Interviewer: How does the starting minibinder sit on its target, an ABM domain-containing protein?

The target: MFGRLVTIKLKVNSAGELARINQETIVPLLHEQKGFRDESLYIAPWGSEAIAKSSWDTKEDAEAYDRMCYPKILMALATVIDGKPIVETFEFVGSGFQEAIAKAA

The starting binder: SLEEEVMEEFRKLFKELIREIAELQAKSGDEEEVRALTREALSEFRRRYYEVMREARELERRAQ

Modelled complex:
Amino acid sequence: MFGRLVTIKLKVNSAGELARINQETIVPLLHEQKGFRDESLYIAPWGSEAIAKSSWDTKEDAEAYDRMCYPKILMALATVIDGKPIVETFEFVGSGFQEAIAKAA
Amino acid sequence: SLEEEVMEEFRKLFKELIREIAELQAKSGDEEEVRALTREALSEFRRRYYEVMREARELERRAQ
């Protein structure tokens, strides 16, 4: 099982719209992707940041999503995000995490 | 500033909390229990954030 953790900076007062886009547009798109398991959105108390967590059957499935679908999701979020989100990936292995650190440039 | 320093620590803690929630979700067979623990932990994090930030702003105001 393979995980993605996306840290998002938000434009002013955009947390509600982010939550709506996530539920109405992003989640349905994710359910169409091969190997998708689950997604959760966590909005920080200060309102200007959020973290989206998703899990995938395999690394290959998450990478295909990253190439073929995630750019469309970024376009859908353009009105609510402030700058490029930071994507981090990791593999769930047995009783522990092995983290592959990835930074957006 | 004190407020900026405190905020940076809360950003780190928030990310760590979400990573720990993800670990629990991956290991647990009881999804309802993990969901309840997650809701409680995020509620406490939010409450503590507002308390500490209020105190930090008060301390900065007194230093004026």

Designer: Its first helix lies across the target's strands, with binder F14 and I18 against target Y42 and I51. Binder R11 forms a salt bridge with target E49, as binder K15 and R19 do with target E88. The second helix helps enclose the target loop carrying P45 and W46. These structures, like every gain, loss or tie we discuss, are computational estimates rather than measurements.

Interviewer: The first round swaps the binder's F to L at position 14 and R to H at position 19. What happens?

Designer: It ranks far lower than the start, our baseline. F14 spans target Y42, A44, W46 and I51, whereas L14 meets only target L5 in a shifted pose. H19 gives up the salt bridge and just grazes target F90. Either loss could matter.

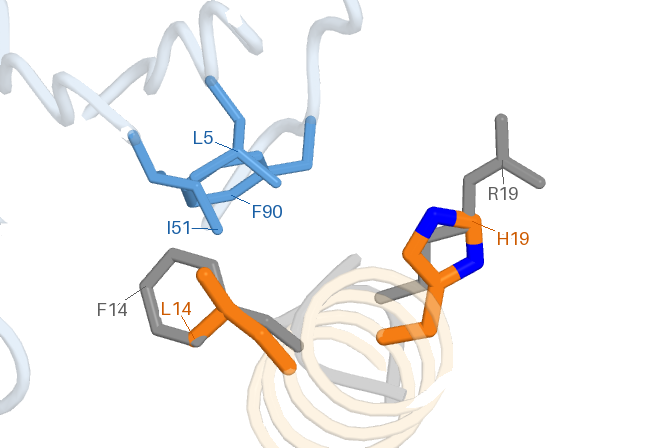
F to L at position 14 and R to H at position 19, old binder overlaid on the new pose, with old side chains gray, new ones orange and target L5, I51 and F90 blue. These views use one predicted model apiece and draw its polar contacts as dashes; some don't hold up in repeat predictions, and the text doesn't count them.

Interviewer: K to R at position 27, with F to V at position 45?

Designer: That comes out far behind. Position 27 leaves target S95, and position 45, on the second helix, leaves target P45 and W46. Valine is probably too short to reach the loop.

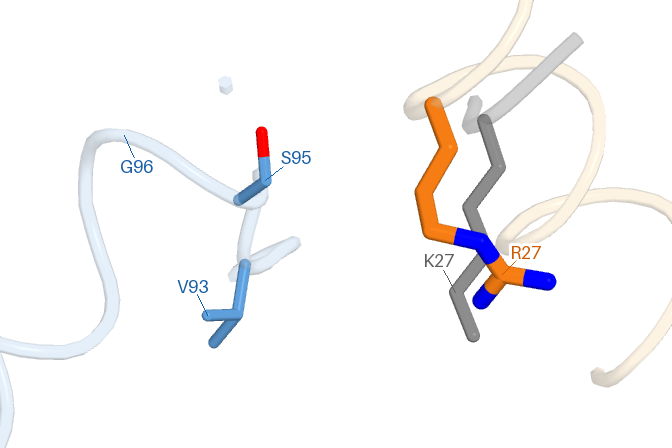
K to R at position 27, with target V93, S95 and G96.

Interviewer: E to W at position 23 and Y to L at position 49?

Designer: The pair underperforms badly in silico. W23 gains contact with target F92, G96 and F97, and L49 still touches the loop, but binder F10 loses target W46. The added surface may not compensate for a looser fit around the loop.

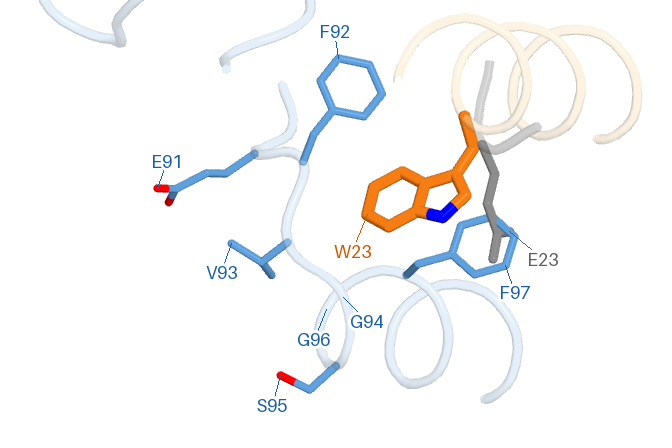
E to W at position 23, with target F92, G96 and F97.

Interviewer: What about F to V at position 45 with R to I at position 46?

Designer: It ranks much lower. I46 keeps arginine's contact with target P45, but V45 again misses the loop, and binder F14 loses target W46. Contacts gained elsewhere apparently cannot make up the difference.

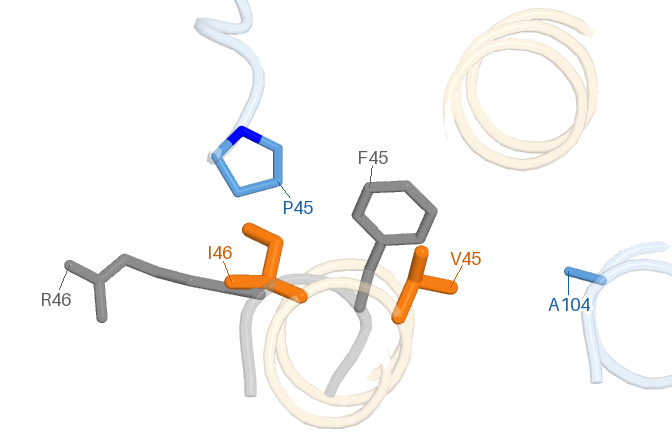
F to V at position 45 and R to I at position 46, old binder overlaid on the new pose, with target P45 and A104.

Interviewer: M to L at position 7 and E to A at position 20?

Designer: This comes out ahead and becomes the baseline. On the first helix, L7 rests against target W46 as methionine does, position 20 stays off the interface, and binder I18 gains target K53. Leucine is less flexible than methionine and alanine favors helices, so either might steady the binder.

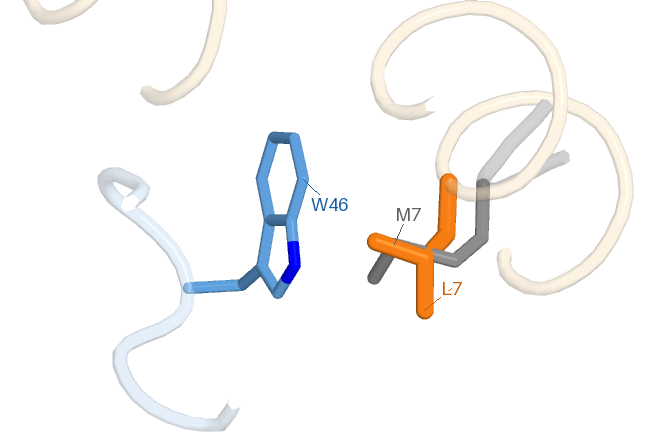
M to L at position 7, with target W46.

Interviewer: E to T at position 51 and L to I at position 59?

Designer: They rank about level with the baseline, which stays. Neither second-helix position engages the target before or after.

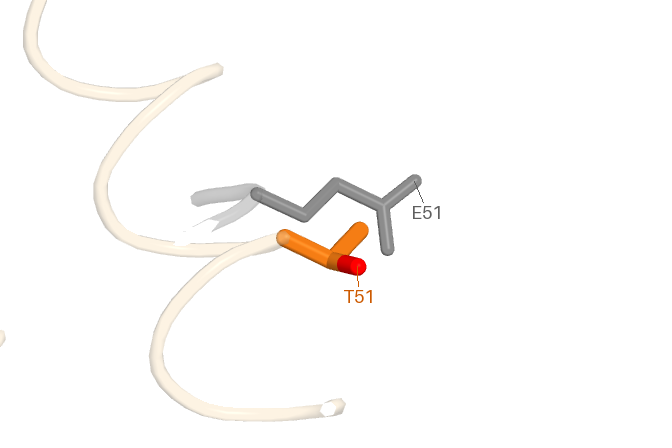
E to T at position 51, with no target residue nearby.

Interviewer: K to G at position 27 and Y to E at position 49?

Designer: The variant falls far behind, and the prediction cannot place it reliably. In the baseline, K27 touches target F97 and Y49 covers target P45 and W46. Glycine may loosen the helix, and a charged glutamate probably suits those rings poorly.

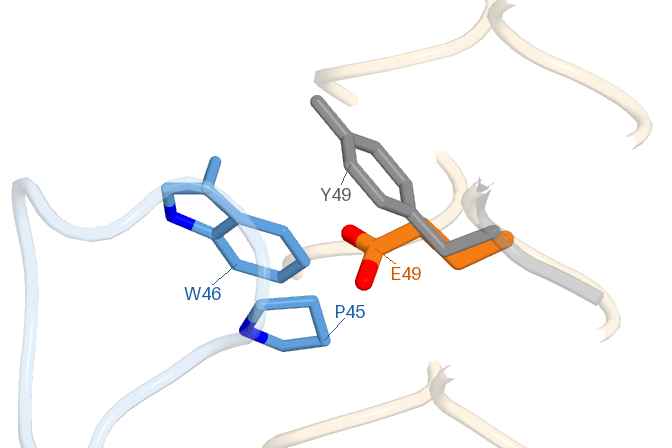
Y to E at position 49, overlaid on the earlier pose, with target P45 and W46.

Interviewer: How about I to L at position 18 and R to S at position 19?

Designer: They rank far lower. L18 keeps target Y42 and I51 but loses K53. R19 lies against target F90 in this baseline, while little serine only brushes target L5. Both swaps seem to thin the packing over the strands.

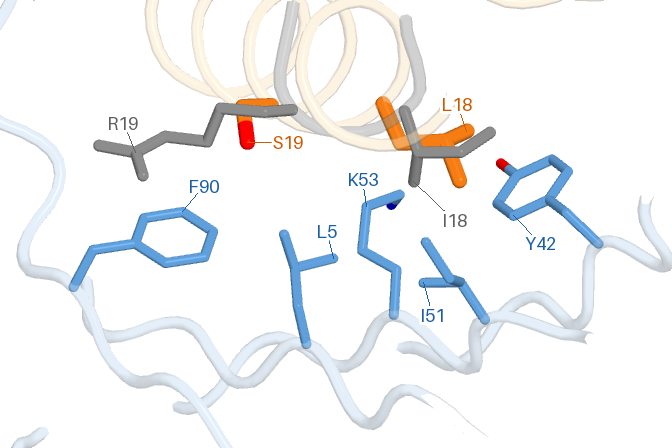
I to L at position 18 and R to S at position 19, with target L5, Y42, I51, K53 and F90.

Interviewer: R to F at position 11, with F to H at position 45?

Designer: That underperforms in silico. F11 touches target T7, W46 and E49 and removes a positive charge near target K9, but sacrifices the salt bridge to E49. H45 keeps its loop contacts, while binder F14 loses target W46. The missing bridge is one plausible cost.

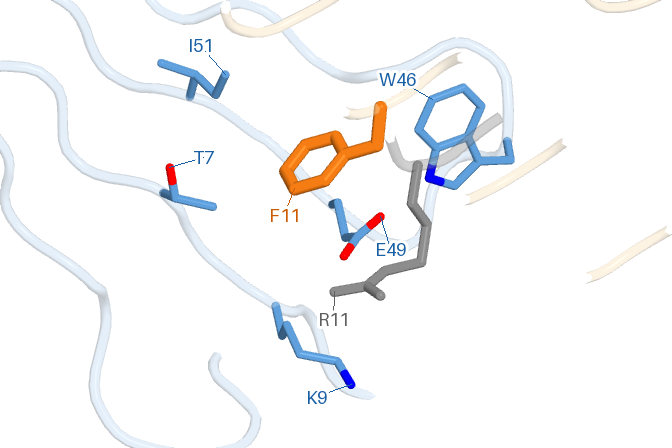
R to F at position 11, with target T7, K9, W46 and E49.

Interviewer: F to M at position 10 and E to A at position 23?

Designer: The design ranks lower. M10 still meets target W46, and position 23 trades a glancing touch on target F92 for F97. Binder R19 regains its salt bridge, but binder I18 and A22 lose target K53 and F92, respectively. These mixed changes give no clear cause.

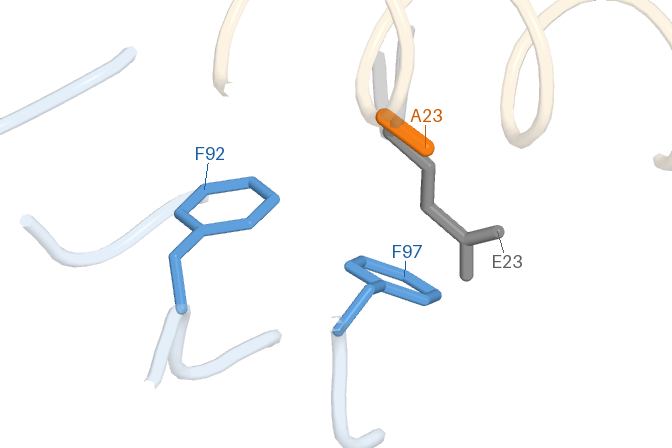
E to A at position 23, with target F92 and F97.

Interviewer: F to I at position 10 and L to A at position 42?

Designer: It comes out far behind, with no dependable placement. Baseline F10 leans on target W46, and binder L42, on the second helix, leans on target Y42. Smaller side chains may leave those aromatic rings poorly covered.

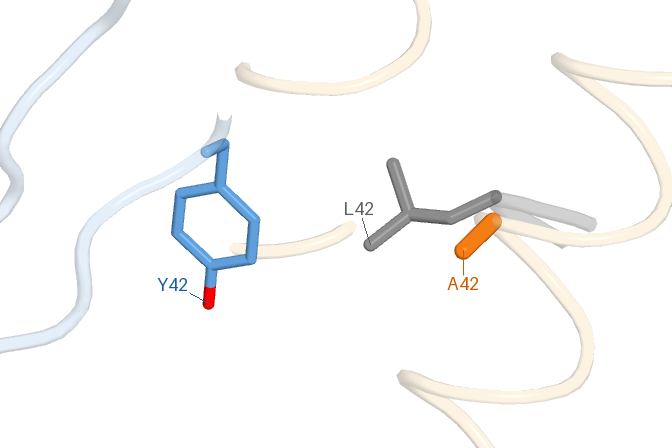
L to A at position 42, overlaid on the earlier pose, with target Y42.

Interviewer: A to R at position 20 and K to S at position 27?

Designer: This ranks much lower, and the binder sits differently. Position 20 remains off the target, while S27 loses lysine's contact with target F97. That alone hardly explains so large a drop.

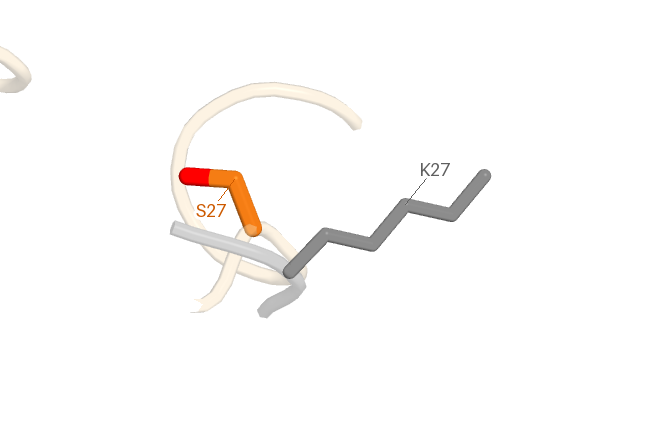
K to S at position 27, old binder overlaid on the new pose, with no target residue nearby.

Interviewer: F to T at position 14 and Y to I at position 49?

Designer: They underperform heavily in silico, leaving the pose uncertain. F14 links the target's strands and loop, and Y49 covers target P45 and W46. Smaller, beta-branched residues probably cannot replace those broad rings, and they suit helices less well than leucine or alanine would.

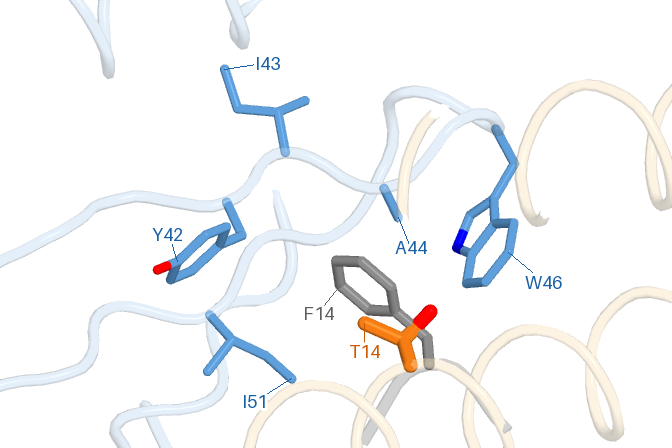
F to T at position 14, overlaid on the earlier pose, with target Y42, A44, W46 and I51.

Interviewer: I to V at position 18 and Q to R at position 25?

Designer: The prediction puts this behind the baseline. Both swaps affect target K53. The shorter V18 no longer reaches it, and R25 replaces glutamine's hydrogen bond with a nearby positive charge, which likely repels it.

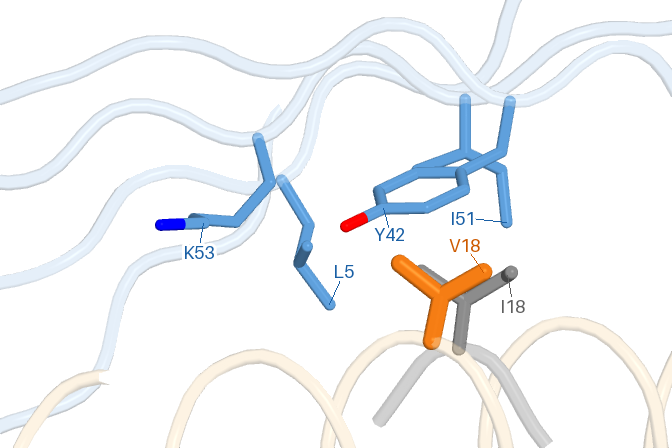
I to V at position 18, with target Y42, I51 and K53.

Interviewer: I to M at position 18 and Y to L at position 49?

Designer: It ranks far lower, without a trustworthy pose. The swaps remove a compact side chain from target Y42, I51 and K53 and a ring from the loop. Disturbing both patches may be too much.

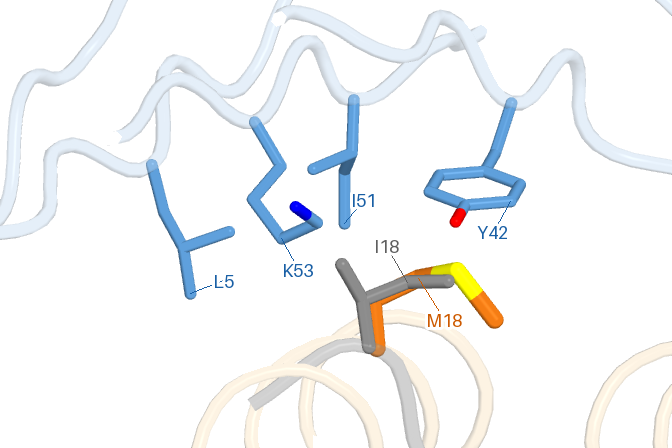
I to M at position 18, with target Y42, I51 and K53.

Interviewer: R to L at position 19, with F to H at position 45?

Designer: This outperforms the baseline in silico, and both swaps carry forward. Where R19 meets target F90, L19 meets both L5 and F90, a nonpolar patch that should suit leucine. H45 keeps a ring against target P45 and W46, and binder F14 gains target P45. Histidine also appears in an earlier round that ranks lower, so leucine is the tempting explanation, but neither swap is tested alone.

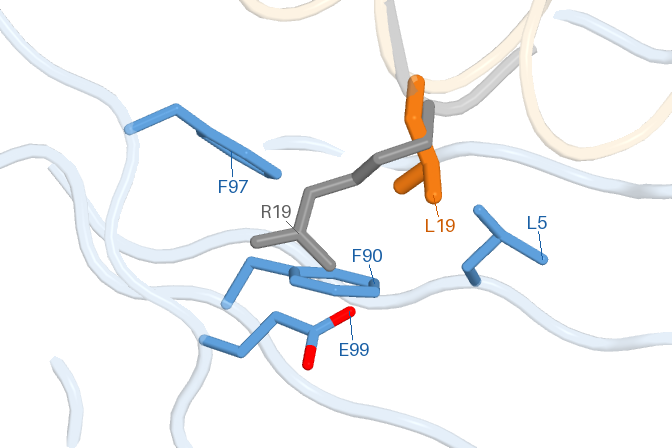
R to L at position 19, with target L5, F90 and F97.

Interviewer: I to L at position 18 and I to Y at position 21?

Designer: That comes out behind. L18 again loses target K53, Y21 gives up a faint touch on target Y42, and binder F14 loses target P45. Binder R35 gains a salt bridge to target D38 and binder T38 reaches target Y42, apparently without offsetting the losses.

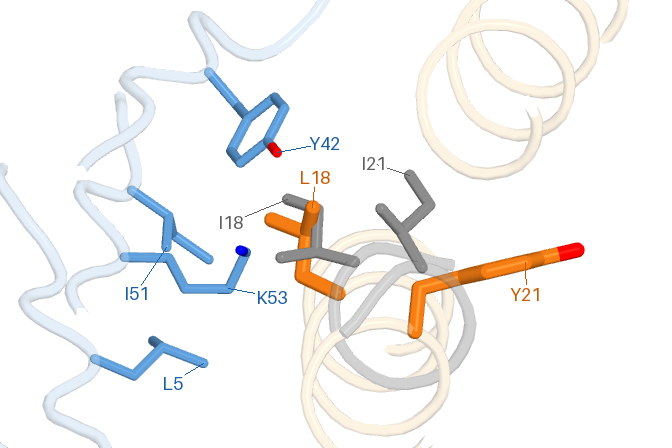
I to L at position 18 and I to Y at position 21, with target Y42, I51 and K53.

Interviewer: K to S at position 15 and K to R at position 27?

Designer: The pair ranks far lower, and the binder shifts. K15 lies along target I51 and pairs its charge with target E88; serine does neither. Position 27 is off the target before and after, making the loss of K15 the likelier cause.

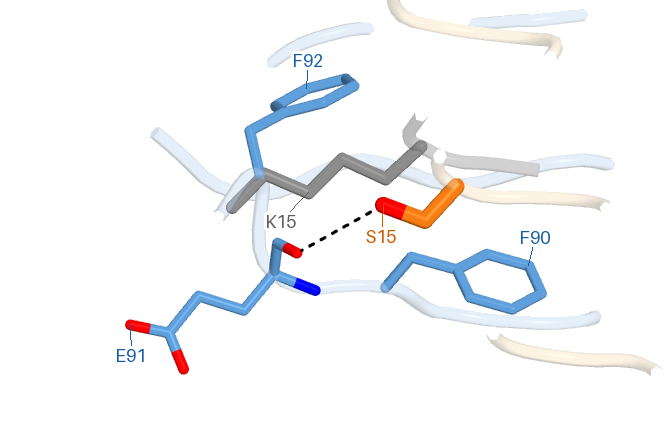
K to S at position 15, old binder overlaid on the new pose, with target F90, E91 and F92.

Interviewer: E to S at position 9 and E to T at position 51?

Designer: It is roughly a tie, so the baseline stands. These positions, one on each helix, have no lasting contact with the target in either form.

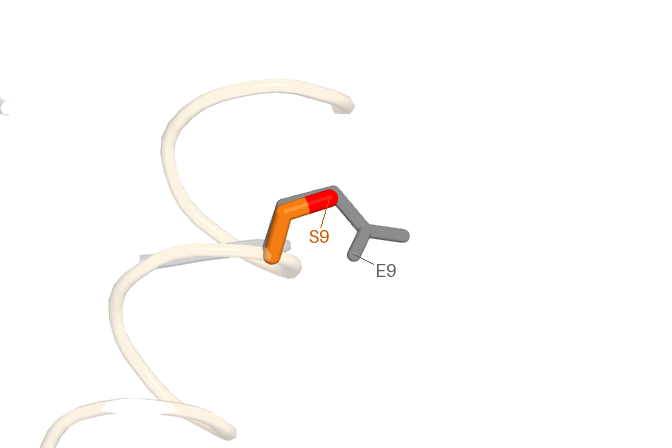
E to S at position 9, with no target residue nearby.

Interviewer: Which design ranks highest overall?

Designer: The one carrying M to L at position 7, R to L at position 19, E to A at position 20 and F to H at position 45. It ranks far higher than the start, with a confidently predicted interface.

Its sequence: SLEEEVLEEFRKLFKELILAIAELQAKSGDEEEVRALTREALSEHRRRYYEVMREARELERRAQ

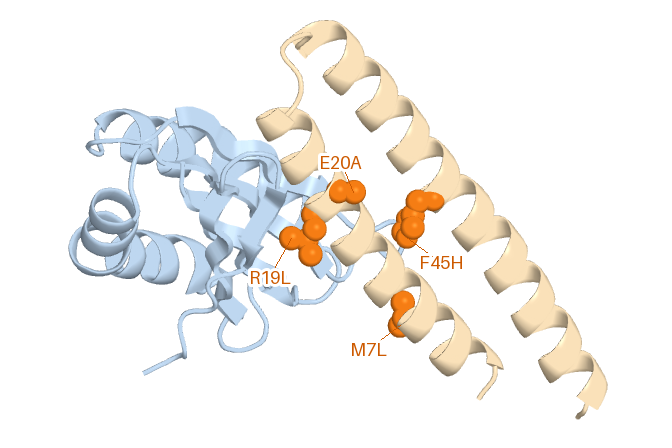
The final complex, target pale blue and binder pale orange, with side chains that differ from the start as orange spheres.

Interviewer: What does this target want from a binder?

Designer: Since the swaps come in pairs, each position's needs are inferred. The predictions favor enclosing target P45 and W46 with binder L7 and the rings of F10, F14, H45 and Y49. Over the strands they favor nonpolar side chains: binder F14 and I18 on target Y42 and I51, binder L42 on target Y42, and binder L19 on target L5 and F90. Around that core, they favor binder R11 and K15 opposite target E49 and E88, and the neutral binder Q25 hydrogen bonding to target K53. They disfavor designs that remove the rings, replace isoleucine at position 18 even with a similar residue, break those salt bridges, or put positive charge beside target K53.